A binder for this BrnT family toxin, from an unclassified member of the Spirochaetota, faces a problem of mixed chemistry. The site is built from strands and loops in which greasy side chains lie among polar and charged ones. Covering the greasy groups is favorable, but every polar group stripped of its water needs a new partner in return.

The target sequence is: MEERIISRESIVAILNKETDVIVYPSTRDEDLDLYFGKDGVKYLLVVYNRETCTIVTARNMRKNEKEIYNEVIHHEKEKAN

The starting design, a 92-residue minibinder, is: QDINGYVSVAQDTDDGLVFVLITDDDNVVMAQSRAAFERNIRQFFRVEYDVDATVDVDESSGTVTVTYTDDDGRTWVIEFTANGDATIYELQ

Modelled complex:
Amino acid sequence: MEERIISRESIVAILNKETDVIVYPSTRDEDLDLYFGKDGVKYLLVVYNRETCTIVTARNMRKNEKEIYNEVIHHEKEKAN
Amino acid sequence: QDINGYVSVAQDTDDGLVFVLITDDDNVVMAQSRAAFERNIRQFFRVEYDVDATVDVDESSGTVTVTYTDDDGRTWVIEFTANGDATIYELQ
């Protein structure tokens, strides 16, 4: 049985930036931040409401989102070197 | 706009009763109260689809009804239940 469950531990790790995470403010709702991050091999988007301090939704990244995420993270690591 | 998914109300060992909407493209919307669930679904529709949705959660039937108007002025209703595929129709 294949599970597509996004675990609470993965969400927490991303919100705490325990992995390589990119955060953008939402352009569609001023209360929301978009956390793009990885947990192991899973590429996740976590939508966080700053005003209520709650998770609104989480999902796997789309293909184009993964590509942009990897490009941004790769660039960030090149700057550190 | 072909949004499909289902609703689950489940007892979680740590959190008690939890409302969950899971879509076919793996979005998960969660809350521990009806009001928070409705708010989170509205914000999910803003983020993913750039629409202002009206959301109604019927706890007795386990149905979530989402209504929104698209950029062409057409109004859509999506009904999510525990039974699998959502029902999507246009209001005339």
């Amino acid at each position: 049985m294949e599970e597509r469950i996004i675990s609470r531990e993965s969400i927490v790790a991303i919100l705490n930036k325990e992995t390589d995470v990119i955060v953008y403010p939402s352009t569609r709702d001023e209360d929301l931040d978009l956390y793009f991050g990885k947990d192991g091999v899973k590429y996740l988007l976590v939508v966080y409401n700053r005003e209520t301090c709650t998770i609104v939704t989480a999902r796997n990244m789309r293909k184009n989102e993964k590509e942009i995420y990897n490009e941004v993270i790769h660039h960030e690591k090149e700057k550190a070197n | 706009q072909d949004i499909n998914g289902y609703v689950s109300v489940a007892q979680d060992t740590d959190d008690g009763l939890v409302f969950v909407l899971i879509t076919d493209d793996d979005n998960v919307v969660m809350a521990q109260s009806r009001a928070a669930f409705e708010r989170n679904i509205r914000q999910f529709f803003r983020v993913e689809y750039d629409v202002d949705a009206t959301v109604d959660v019927d706890e007795s039937s386990g149905t979530v009804t989402v209504t929104y108007t698209d950029d062409d002025g057409r109004t859509w209703v999506i009904e999510f239940t525990a039974n699998g595929d959502a029902t999507i129709y246009e209001l005339q």

Every structure and every change in binding described here is a prediction, and none has been measured. Each trial makes one or more replacements in the working design, meaning the best one so far. The starting design has no reliably predicted position on the target, so its residues have no contacts we can trust.

The first trial makes R39K in the binder's first helix, exchanging one positive side chain for another. One would expect this variant to bind the target more weakly than the starting design. It still has no dependable placement, so contacts cannot explain the difference, and R39 stays.

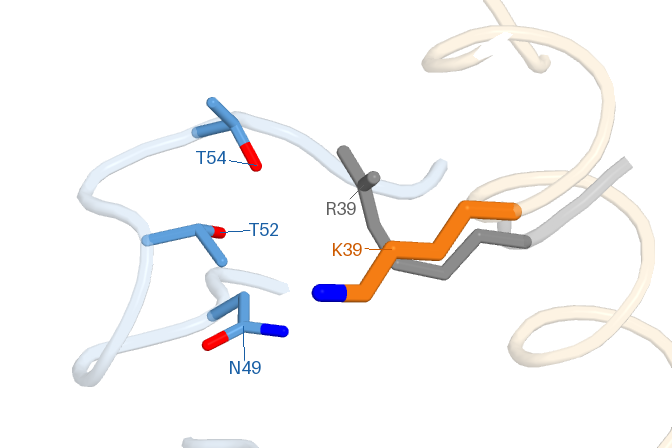
R39K near target residues N49, T52 and T54, with the old side chain in gray, the new one in orange and the target's residues in blue. In every panel, a dashed line is a polar contact in that particular model; the description keeps to bonds found in a majority of the models.

Next, N40I/R46D puts a greasy side chain in place of an amide and reverses a charge in the same helix. This form is predicted to grip the target less tightly. Its position remains uncertain, neither replacement can be singled out, and both are dropped.

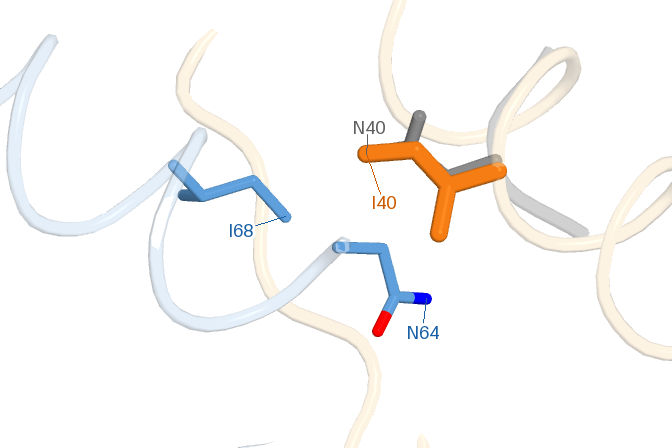
N40I with target residues N64 and I68, the old binder overlaid on the new pose.

N40S shortens the binder's helix residue 40 while keeping it polar. With this replacement, the binder is expected to bind less strongly. Again there is no settled complex to offer a reason, and the starting design continues.

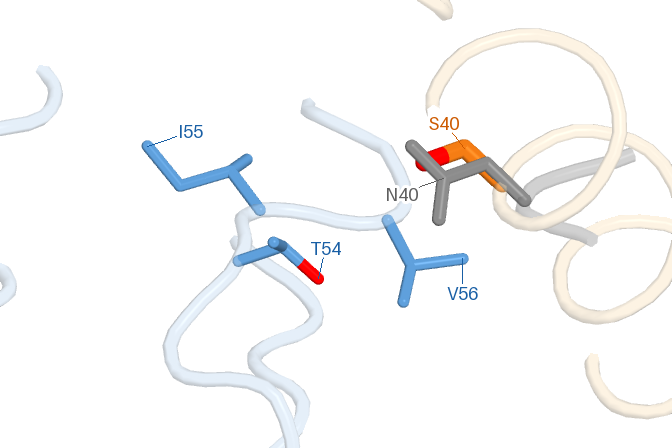
N40S beside target residues T54, I55 and V56.

D25E/R46E lengthens an acidic side chain in a binder loop and turns the helix arginine into an acid. If tested, the pair is predicted to come out behind the working design. The binder still finds no definite place on the target, leaving the cause open, and the pair is set aside.

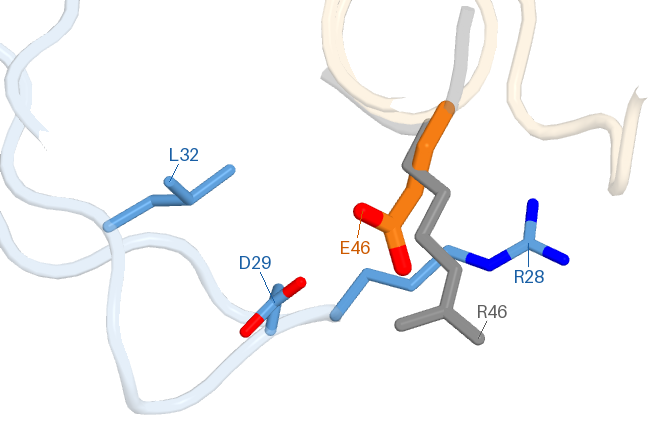
R46E near target residues R28, D29 and L32.

F44M trades a rigid aromatic ring in the first helix for a slender, flexible side chain that is also hydrophobic. Predicted affinity improves greatly. The binder now takes up a well-defined position, with its M44 resting against the target's T57. Methionine can probably mold itself to this strand in a way that phenylalanine cannot. F44M enters the working design.

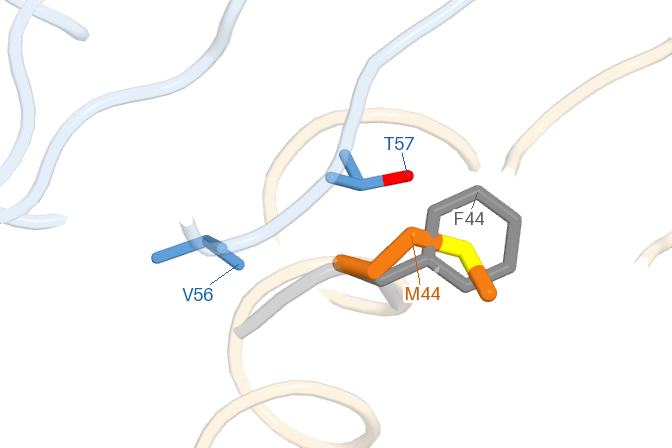
F44M beside target residues V56 and T57.

N27Y/V47N alters both a strand and the helix. The binder's N27, in the third strand, hydrogen-bonds to the target's T57 and lies against its R59, while the binder's V47 touches the target's own V47. One would expect this variant to bind far more weakly than the working design.

The new Y27 still lies against target R59 and hydrogen-bonds to target R62. N47 hydrogen-bonds to target S26 and touches target L32, and both it and binder E48 make backbone hydrogen bonds to target R28. However, the bond to T57, the valine pairing and a salt bridge from binder D50 to target R28 are gone. The new polar contacts may not repay those losses, though the blame cannot be divided between the replacements. Neither is kept.

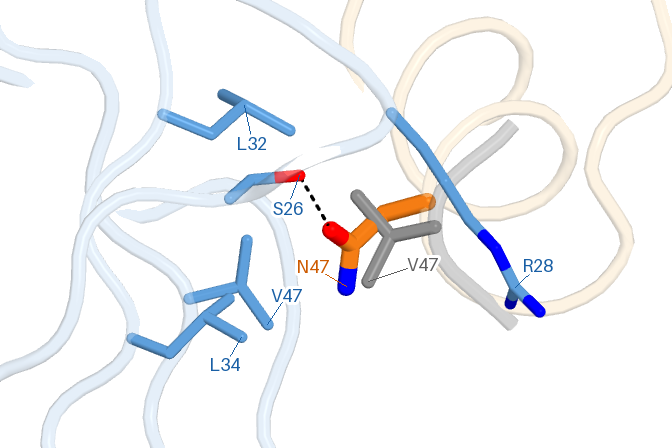
V47N among target residues S26, R28, L32, L34 and V47.

N40M puts a longer, nonpolar side chain where the binder's asparagine sits against target V56. This form is modelled to grip far less tightly, and it loses its defined position on the target. Since serine also fell short, the spot may need asparagine's particular combination of size and polarity. N40 stays.

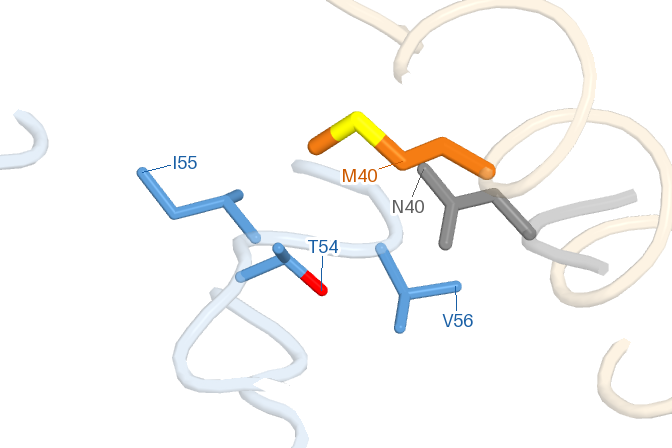
N40M beside target residues T54, I55 and V56.

D26T/N27Q changes neighbors in the third strand. Binder D26 only grazes the target's R4, I6, A58, R59 and N60, while binder N27 has its hydrogen bond to T57 and its contact with R59. With these replacements, the binder is expected to bind more strongly.

T26 now hydrogen-bonds to target N60, and Q27 preserves the contacts of the shorter amide. Binder V47 gains a backbone hydrogen bond to target R28, although salt bridges from binder D25 to target R62 and from binder D50 to target R28 disappear. Threonine suits strands and may steady this one while reaching N60, but the gain belongs to the pair. Both are carried forward.

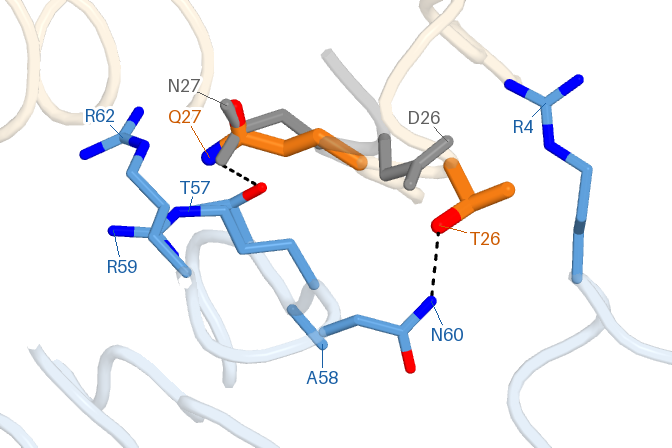
D26T/N27Q with target residues R4, T57, A58, R59, N60 and R62.

N40D/E48Y returns to the helix. Binder N40 now hydrogen-bonds to the backbone of target I55 as well as touching V56, and binder E48 lies against target R59, forming salt bridges with it and R62. In a test, this variant would be expected to come out far behind the working design. No reliable placement survives. Aspartate cannot donate a hydrogen bond as an amide does, and tyrosine has no charge to offer the arginines, so either could be responsible. Both are discarded.

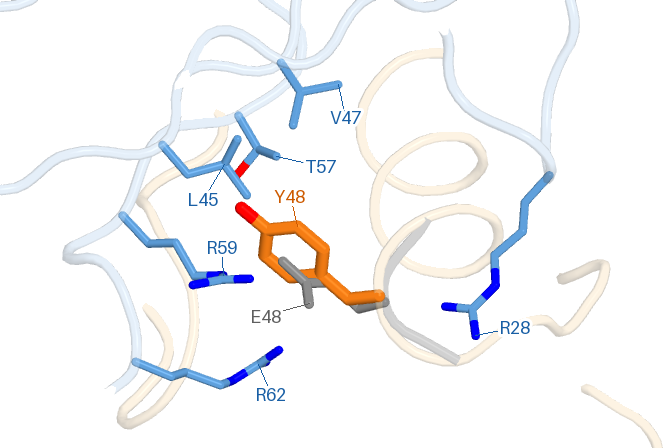
E48Y overlaid on the earlier design's pose, with target residues including R28, R59 and R62.

T26G removes the third-strand side chain that hydrogen-bonds to target N60. Computed affinity falls sharply, and the binder's position becomes uncertain. The lost bond is probably only part of the reason, since aspartate here allowed a defined complex without it. Glycine's flexibility may also loosen the strand. T26 is retained.

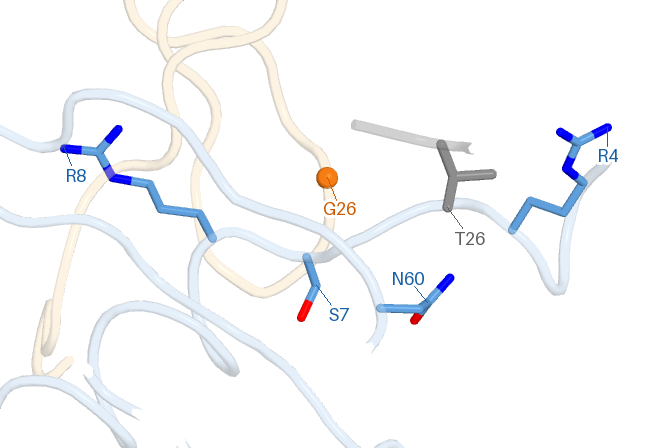
T26G overlaid on the earlier design's pose, near target residues R4, S7, R8 and N60.

D25L/E48Q neutralizes two binder acids: D25, which only brushes target R4 and N60 from its loop, and E48, the partner of target R59 and R62. One would expect the variant to bind much more weakly, and it has no trustworthy pose. Glutamine has roughly glutamate's shape without its charge, which points to the lost salt bridges, although the leucine could also contribute. The working design is unchanged.

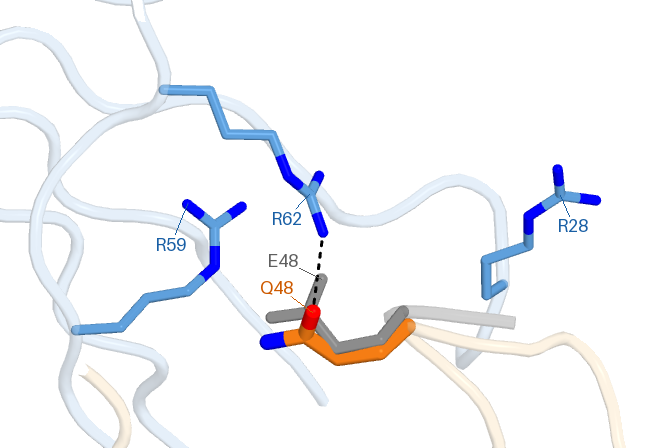
E48Q near target residues R28, R59 and R62.

V7A/D52E trims a side chain in the binder's first strand and lengthens one in a loop, neither in lasting contact with the target. This form is predicted to grip more tightly. The new residues make no lasting contact either, so the interface does not explain the gain. Both join the working design.

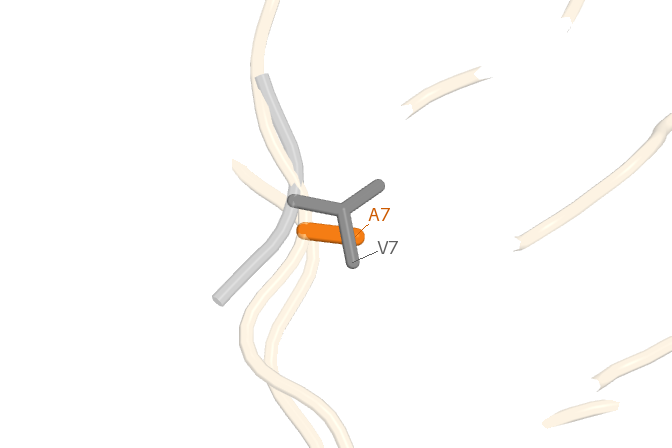
V7A, with no target residue close enough to be drawn.

S8V puts a branched, greasy side chain at another first-strand position that makes no consistent contact with the target. So changed, the binder is expected to bind about as strongly as before. Valine does not engage the target either, which may be why little changes. The working design keeps S8.

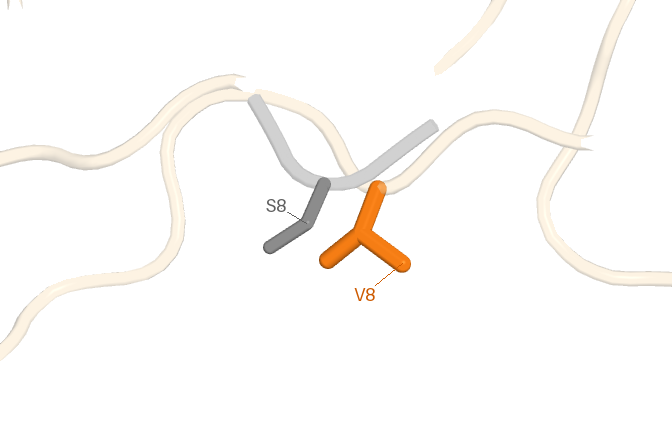
S8V, with no target residue near enough to show.

V28N places an amide in the third strand, where the binder's valine uses its backbone to hydrogen-bond with target T57 and with the backbone of target A58. If tested, it is predicted to come out ahead of the working design.

N28 keeps those bonds, adds hydrogen bonds to the backbone of target R4 and I6, and nestles against I5 and I6. The target's R4 also gains contacts with binder Y6 and I22 and a salt bridge with binder D24. The amide seems to fasten this target loop through backbone groups that a valine side chain cannot bond to, perhaps bringing R4 within reach of its new partners. V28N is adopted.

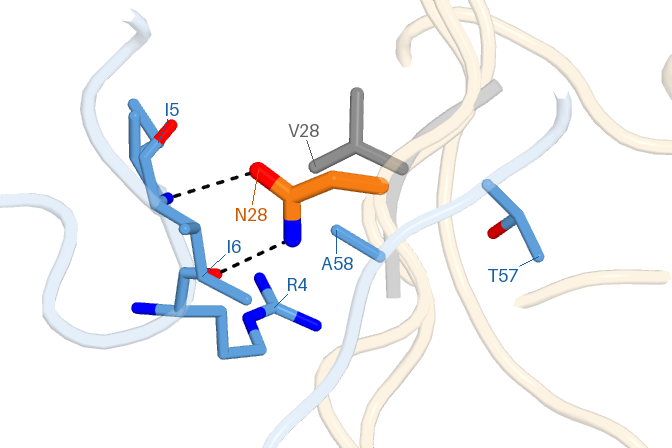
V28N among target residues R4, I5, I6, T57 and A58.

N40I/E48Y replaces the helix amide that meets target I55 and V56, along with the acid that pairs with target R59 and R62. Predicted affinity is greatly diminished, and the complex is no longer well defined. Isoleucine cannot supply the side-chain hydrogen bond, nor tyrosine the salt bridges, and either loss might account for the result. Neither replacement is carried forward.

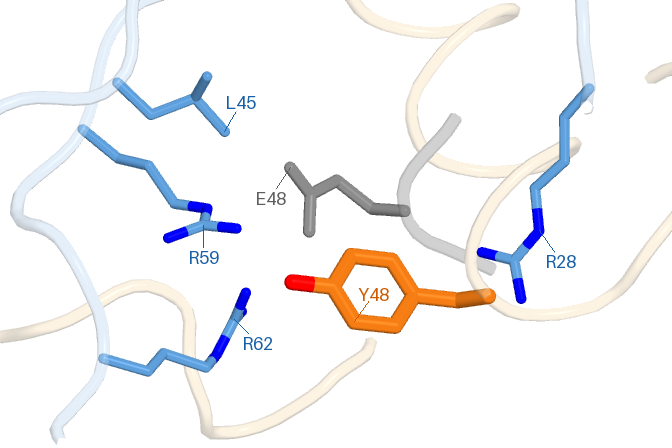
E48Y overlaid on the earlier design's pose, with target residues R28, L45, R59 and R62.

Y6L removes the first-strand aromatic ring that lies against target R4. One would expect this variant to bind far more weakly than the working design. Leucine hardly reaches R4, binder D24 loses its salt bridge to that arginine, and binder V29 loses contact with target T57, although binder I22 picks up target I5. The flat ring probably supports the arginine in a position where D24 can pair with it. Y6 stays.

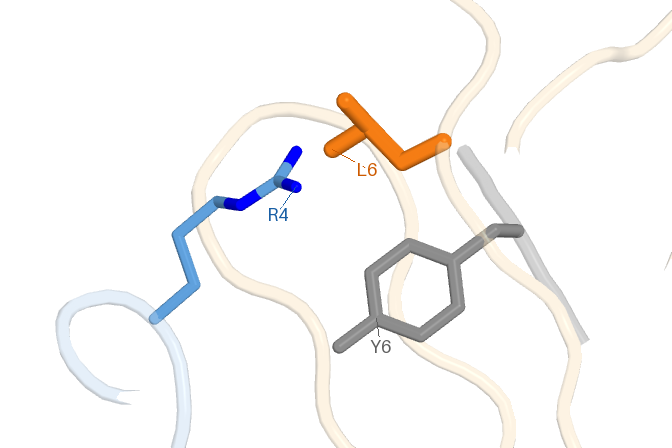
Y6L with target residue R4, the old binder overlaid on the new pose.

The best design overall carries V7A/D26T/N27Q/V28N/F44M/D52E. It is predicted to bind far better than the starting design, through a confidently modelled interface.

Its sequence is: QDINGYASVAQDTDDGLVFVLITDDTQNVMAQSRAAFERNIRQMFRVEYDVEATVDVDESSGTVTVTYTDDDGRTWVIEFTANGDATIYELQ

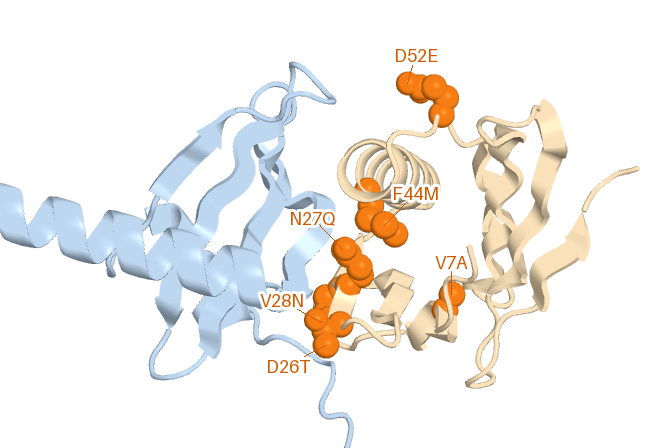
The whole final complex, with the target in pale blue, the binder in pale orange and the side chains that differ from the start as orange spheres.

The predictions favor a binder that lays a strand along the target's T57 to N60 and equips it with neutral polar side chains. That means threonine at binder position 26 for target N60, an amide at 27 for T57, and asparagine at 28 to reach the backbone of the loop holding R4 and I6. The target's R4 is best served by an aromatic ring at binder position 6, with I22 and the acidic D24 close by.

On the binder's helix, they favor asparagine at 40 against target I55 and V56, and flexible methionine at 44 against T57. A small hydrophobic residue at 47 and an acid at 48, facing target R59 and R62, also appear preferable, though these were changed only in pairs. Binder Q43 and R46 complete this face with polar contacts to target D29.

The predictions argue against glycine at binder position 26, leucine at 6, phenylalanine at 44, giving up the amide at 40 and, less certainly, removing the charge at 48. Extra grease or extra hydrogen bonds are no guarantee of better predicted binding here, where each side chain needs the shape and chemistry to suit the group it faces.